Residue replacements in a nanobody designed against YgiN

The target was the quinol monooxygenase YgiN from Prevotella, possibly a single domain of it, with the sequence: MVRVNSMFNVKDEADAQQVKQMARQLIEQSRLEEGNLSYDLFQGSTPTCLLFCETWLDNDAFKAHVASQHYTTIMPKIQKLIVGNKDLKIFEYE

The starting binder was a 124-residue nanobody: EVQLVESGGGVVQPGRSLRLSCAASGFTFSRSKLHWVRQAPGKGLEWIGNINLRGTTRYNPSLKSLVTISRDDSTNTLYLQMNSLRAEDTAIYYCAKAKYYGGGRIDNPNDYYWGKGTLVTVSS

Folding the sequences together gives this model.
């Protein structure tokens, strides 16, 4: 199993809402992938802090996700709204 | 050699319930994500929902209150329970399994293994 947590900030609440709107299609399509067990976007303790939480069967499933059309079309648009560094943590487990 | 065989379709009256089955072989059923999809006459494919290896289900929001997906890993069988059937639920119902990682669109049929489908006709 592979767990992926990606935490980031955006400029303001308007951009946070824009990310949430763009993420709807990303989440829906990602949840259809054979190797996906879960895919969620959470709001952190501030209105501009967001967290993607994902669970994948293995690294190959996650690599296929990053190469998917929904990821490559949507994630760059989300990334343009990110301010500062993204905190990406990847965990492998049984 | 992947095989998916749907059954349980037929003619039913509006308001009734129906349970469809999908018998699977040629792959490790207990570790697979499985989908129900339907196609109404003259319409495109409509995703109903899926179930993962842990038994977690997700549904098309427009159908969520009407359908339940379950699996029996001891018999390699996927189920679709449909309730309060309406004329608009008339369709060919398919079970499907993705061929590859990374696919996200159900309307790309070459990325999925499909059964032959079972026809459900809801008629007064």

The site centred on the target's E33–N36 loop, flanked by helical Q29, R31 and L32 and strand residues M1 and L37, and extended to residues between L57 and H70. Numbering is sequential along each chain and follows no antibody scheme. All structures and binding effects described here were computed, not measured.

Initially, binder K33 in CDR1 hydrogen-bonded to the backbone of target R31, E33 and N36. In CDR3, K97 formed a salt bridge with target E34, and Y101 lay against target E34, G35, D60 and A61. Framework W47 covered target L32, while CDR2 met target R31, L37 and L57. Each replacement was made in the best binder so far, called the template.

The D107Y design was predicted to underperform the template. This CDR3 aspartate had no stable target contact, and the tyrosine variant could not be placed reliably on the target, so contacts did not explain the loss.

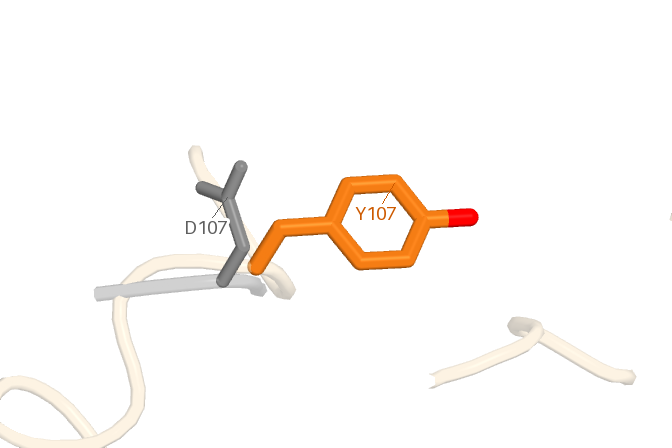
D107Y, with the old side chain gray and the new one orange; target residues, blue in the close-ups, are too distant to appear here. Only one of the repeated predictions is pictured each time, with dashes for its possible hydrogen bonds; the description keeps to bonds found in a majority of the models.

With N52Y in CDR2, the complex was expected to form less readily. The asparagine had rested against target L37, whereas tyrosine left the binding arrangement uncertain. The larger side chain may not have fitted beside the strand.

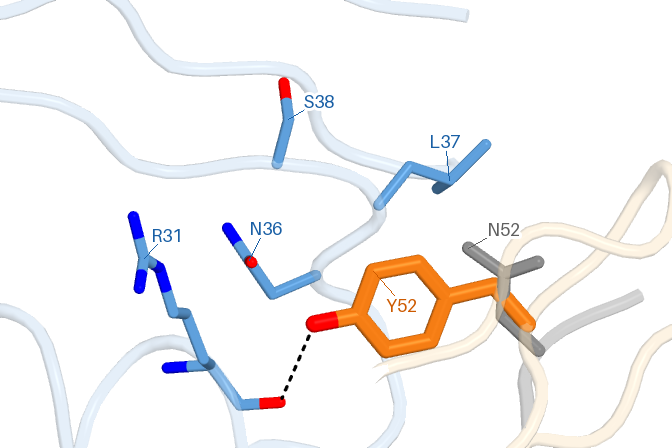
N52Y with target R31, N36, L37 and S38.

Introducing G102K into CDR3 resulted in a large predicted loss of binding. The glycine had grazed target E33, A64, S68 and H70, and no dependable complex emerged with lysine. Lack of room probably outweighed any attraction to E33.

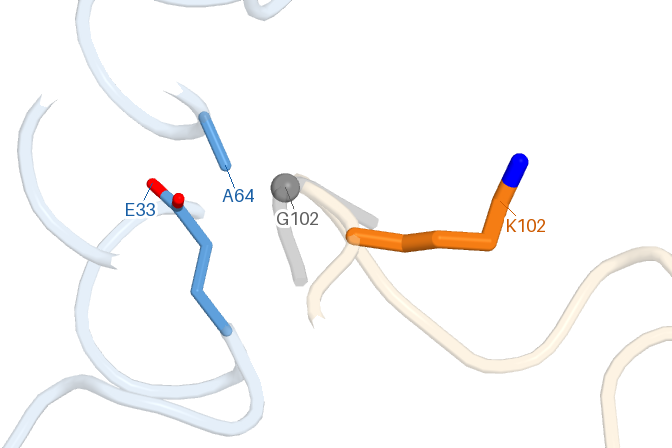
G102K with target E33 and A64.

Evaluation of G104K suggested much poorer predicted binding. This CDR3 glycine had lightly touched target Q29, L32 and H70. The lysine variant had no well-defined placement, perhaps because the loop ran too close to the target to accept a side chain here.

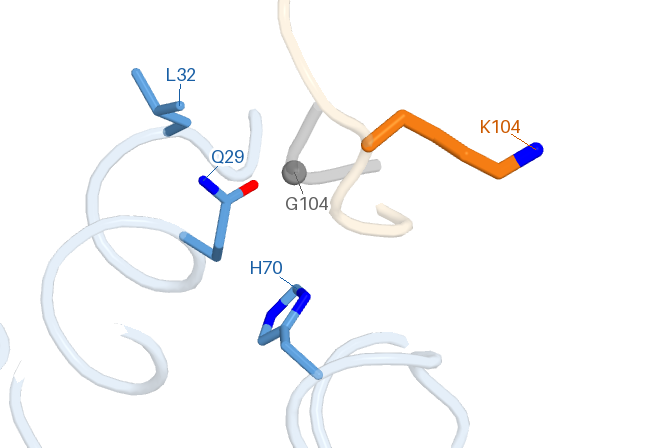
G104K with target Q29, L32 and H70.

The G103A design was predicted to outperform the template by a wide margin and took its place. Glycine had grazed target L32 and E33, and alanine added only a faint contact with E34. Elsewhere, binder H35 came to rest on target L32, and the backbone of binder R105 lost its hydrogen bond to target Q29. With so little direct contact, the methyl group may have acted by restricting CDR3 to a favorable shape.

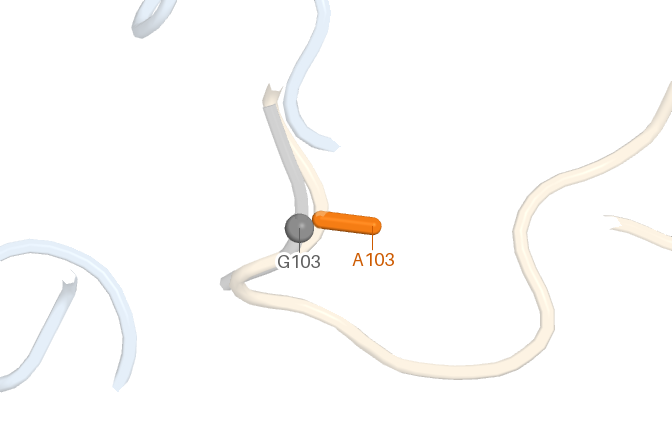
G103A, with no target residue near enough to be drawn.

With Y101R, the complex was expected to form about as readily, and the template kept its tyrosine. Arginine preserved a backbone-to-backbone hydrogen bond with target E34 and packing on D60. It exchanged a hydrogen bond to target D58 for a salt bridge but gave up packing on E34, G35 and A61. Charge pairing apparently offset the lost ring contacts.

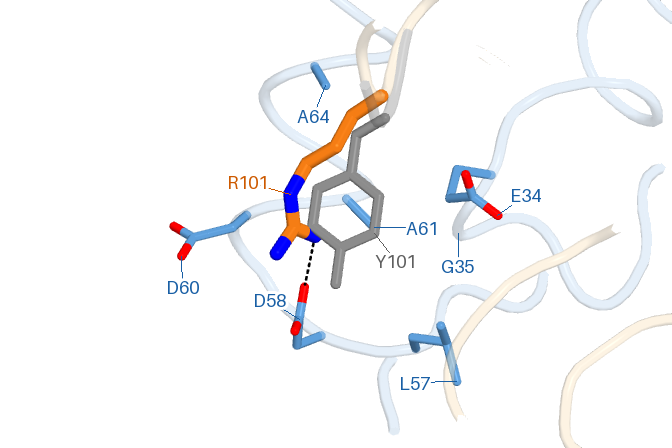
Y101R with target residues including E34, G35, D58, D60 and A61.

Introducing R54F into CDR2 improved predicted binding, and the replacement was carried forward. Arginine had scarcely reached target M1, whereas phenylalanine packed against both M1 and L37. These nonpolar side chains likely suited an aromatic ring better than a charged group.

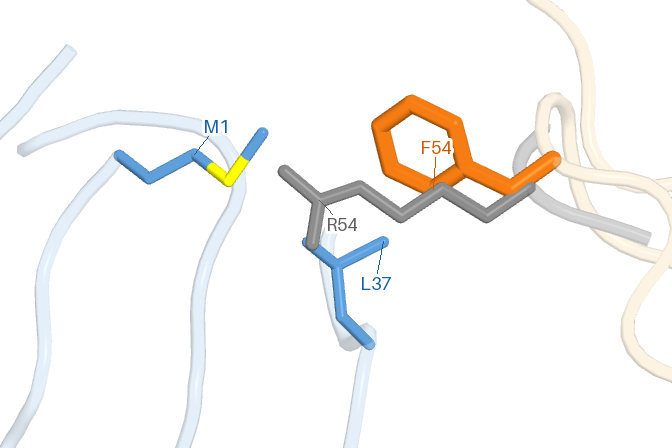
R54F with target M1 and L37.

Evaluation of D107Y, now alongside G103A and R54F, suggested better predicted binding, and this design became the template. Neither residue at 107 contacted the target steadily. However, binder I106 gained packing on target L32, and binder Y112 hydrogen-bonded to that leucine's backbone. Binder Y101 lost its bond to target D58, and binder R105 its packing on target Q29. The benefit seemed indirect and, given the earlier loss with the same replacement, dependent on the surrounding sequence.

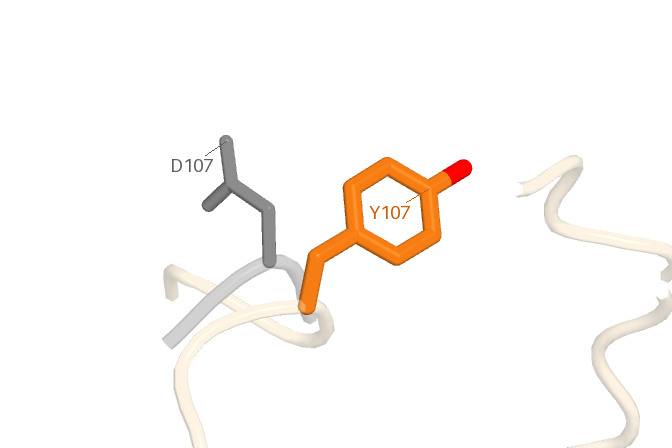
D107Y, with no target residue within drawing distance.

With N52L, the complex was expected to form far less readily. Asparagine only brushed target L37 in this template, and the leucine variant could not be positioned with confidence. As with tyrosine, a bulkier, less polar residue appeared unsuitable despite the hydrophobic neighbor.

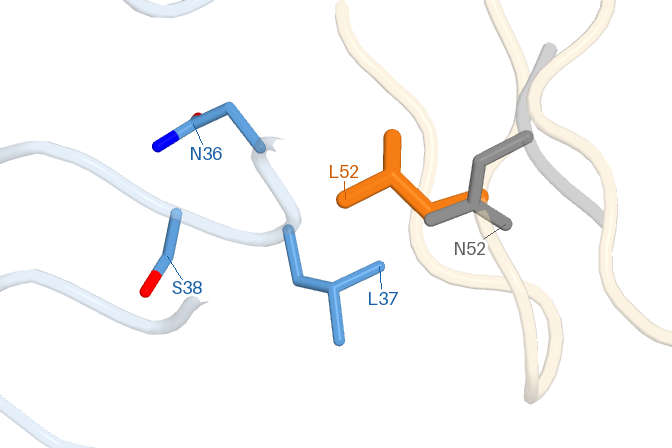
N52L with target N36, L37 and S38.

Introducing G102A caused a large loss of computed binding. Where glycine had made only glancing contacts, alanine pressed on target A64, while binder H35 and Y112 lost their hold on target L32. Even a methyl group seemed enough to displace the loop.

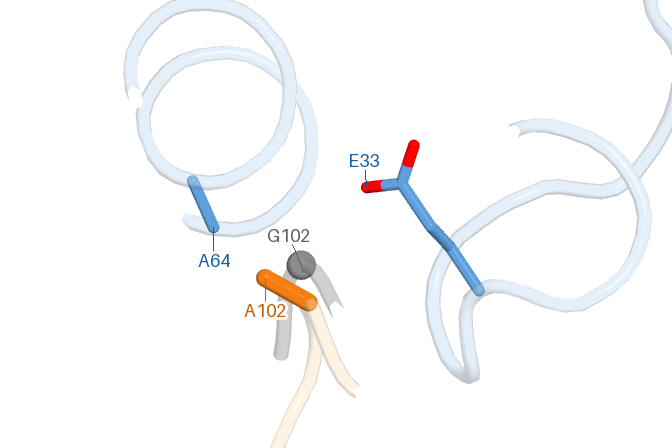
G102A with target E33 and A64.

Evaluation of K33H pointed to much poorer predicted binding. Histidine kept the hydrogen bond from its own backbone to target E34, packed on E34 and G35, and bonded to the G35 backbone. Lysine's bonds to the target backbone at R31, E33 and N36 disappeared, as did the contacts of binder Y101 with target G35 and binder Y112 with target L32. The short ring presumably could not substitute for an ammonium group reaching in among backbone carbonyls.

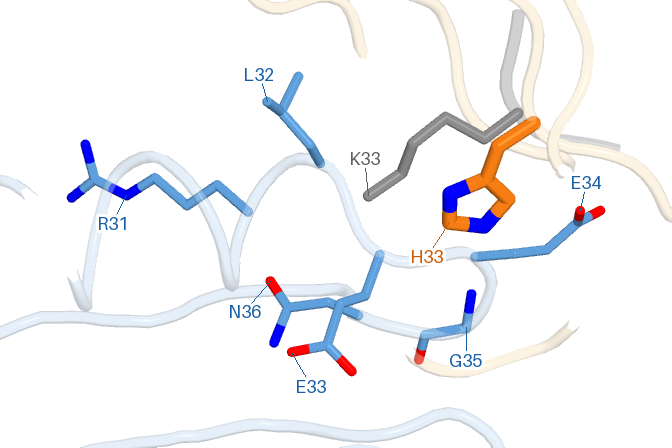
K33H with target R31 through N36.

The G104S design was predicted to fall far below the template. Unlike glycine, serine hydrogen-bonded to target Q29 and H70 and packed on Q29, while binder Y101 regained bonds to target E34 and D58. These gains did not explain the outcome; the loop may have needed glycine's small size or backbone freedom.

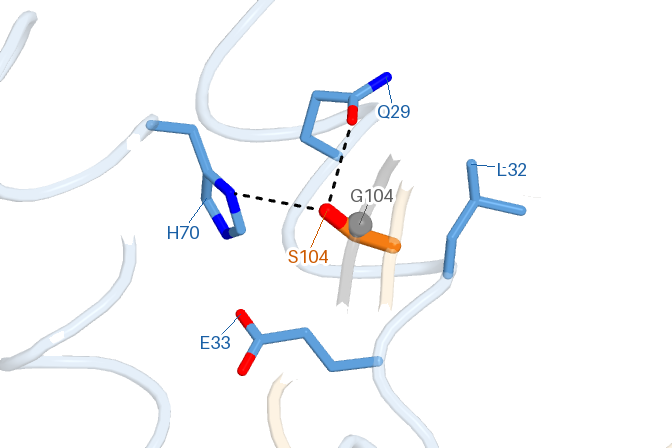
G104S with target Q29, L32, E33 and H70.

With K33Y, the complex was expected to form less readily. Tyrosine lay along target E33 to N36 and bonded to the backbone of G35 and N36, but no longer to that of R31 or E33. Binder F54 gained contact with target L57, while binder Y101 lost its packing on target G35, D60 and A61. The new ring contacts apparently did not repay these losses.

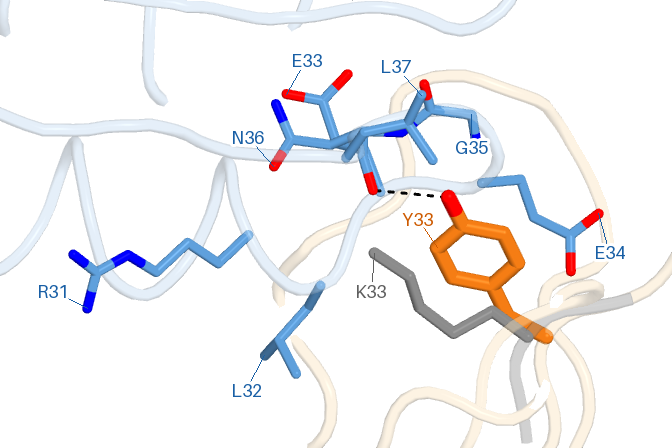
K33Y with target R31 through L37.

Introducing G104N brought a large predicted loss of binding. Glycine's light contacts with target Q29, L32 and H70 gave way to an unresolved binding arrangement, consistent with the poor tolerance of lysine and serine here.

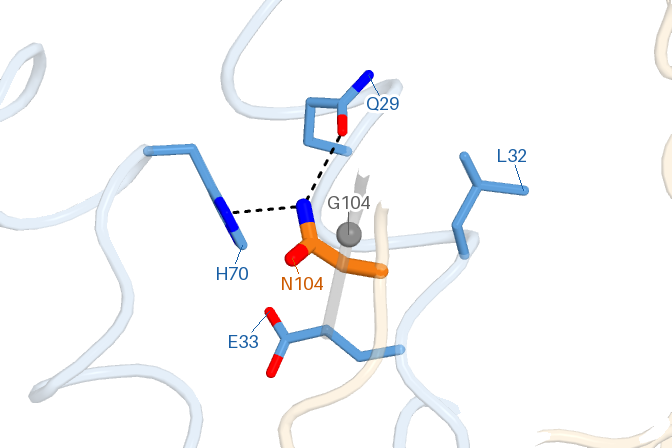
G104N with target Q29, L32, E33 and H70.

Evaluation of G102R suggested much weaker modelled binding. No trustworthy complex was obtained. As with lysine and alanine, the space beside target E33 and A64 appeared too tight for more than glycine.

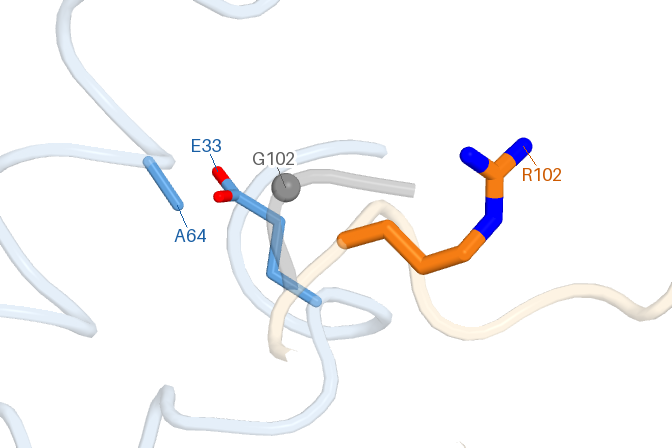
G102R with target E33 and A64.

The K33R design was predicted to underperform the template severely. Arginine kept the positive charge and the bonds to the backbone of target E33 and N36, and it packed on E34. The bond to target R31 was lost, along with that from binder Y112 to target L32. Charge alone thus seemed insufficient, and lysine's compact tip probably fitted better than a flat guanidinium group.

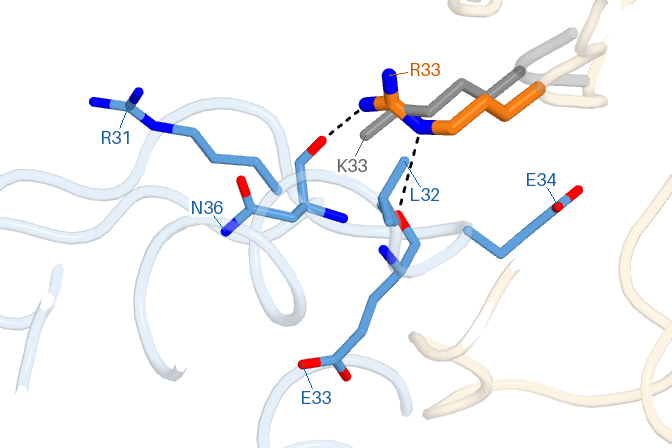
K33R with target R31, L32, E33, E34 and N36.

With A98D in CDR3, the complex was expected to form much less readily. Alanine had just reached target E34, and the aspartate variant had no reliable placement. Repulsion between the carboxylates was a plausible cause.

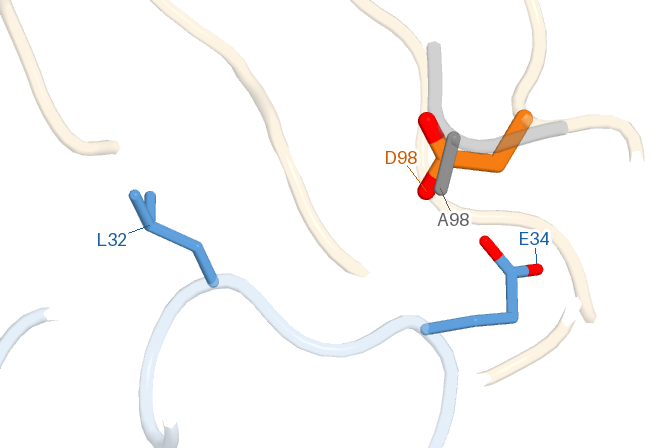
A98D with target L32 and E34.

Introducing G104A reduced predicted binding. Alanine packed on target Q29, which glycine had only brushed, and binder Y101 regained its bond to target D58. The loss was milder than with the larger replacements, suggesting that any side chain here carried a cost and the smallest cost least.

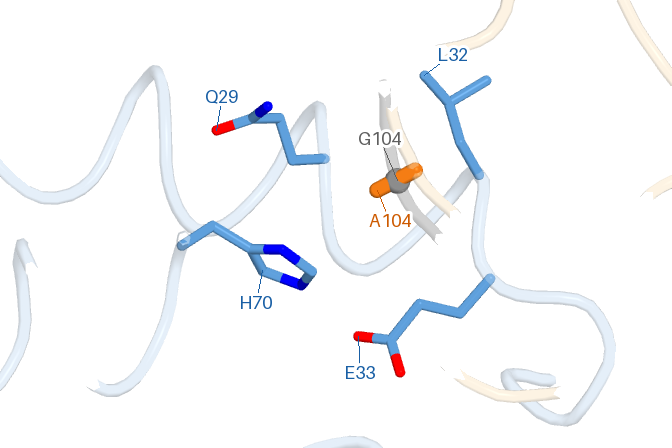
G104A with target Q29, L32, E33 and H70.

Evaluation of F54V indicated much poorer predicted binding. Valine lost the packing on target M1 and L37 and made no lasting contact of its own, while binder Y112 lost its bond to target L32. Although hydrophobic, valine was probably too short to reach the patch.

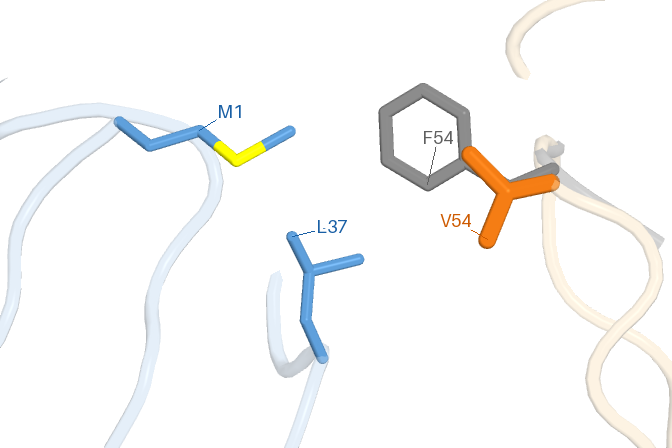
F54V with target M1 and L37.

The best design overall carried R54F, G103A and D107Y. Its interface was modelled with confidence, and it was predicted to bind far better than the starting nanobody. Its sequence was: EVQLVESGGGVVQPGRSLRLSCAASGFTFSRSKLHWVRQAPGKGLEWIGNINLFGTTRYNPSLKSLVTISRDDSTNTLYLQMNSLRAEDTAIYYCAKAKYYGAGRIYNPNDYYWGKGTLVTVSS

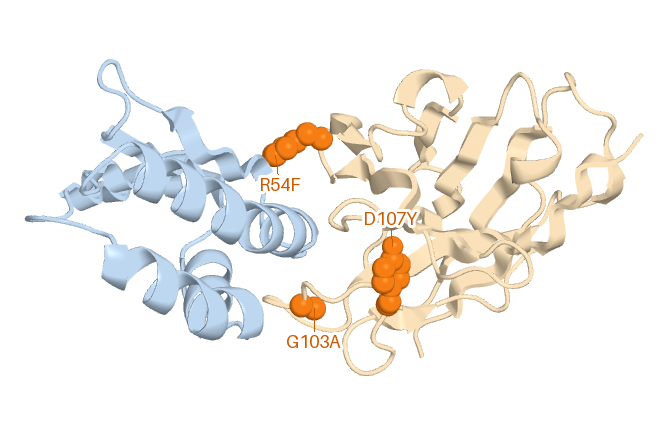
The whole final complex, with the target pale blue, the binder pale orange and the side chains from R54F, G103A and D107Y as orange spheres.

Taken together, the predictions favored a binder that held the target's E33–N36 loop through polar contacts and covered the hydrophobic residues on either side. Lysine at binder position 33 suited the target backbone better than histidine, tyrosine or arginine, and binder K97, which was not varied, paired with target E34. Binder position 101 accepted tyrosine or arginine. Target M1 and L37 were best served by a large nonpolar side chain, phenylalanine, at binder position 54. Target L32 was engaged by binder H35, W47, I106 and Y112, none of them tested by replacement.

Within CDR3, the predictions favored glycine at 102 and 104, alanine at 103 and, once G103A and R54F were present, tyrosine at 107. They argued against bulkier residues at binder position 52, a short side chain at 54, an acidic one at 98, and every side chain tried at 102 or 104, even one that added hydrogen bonds to the target.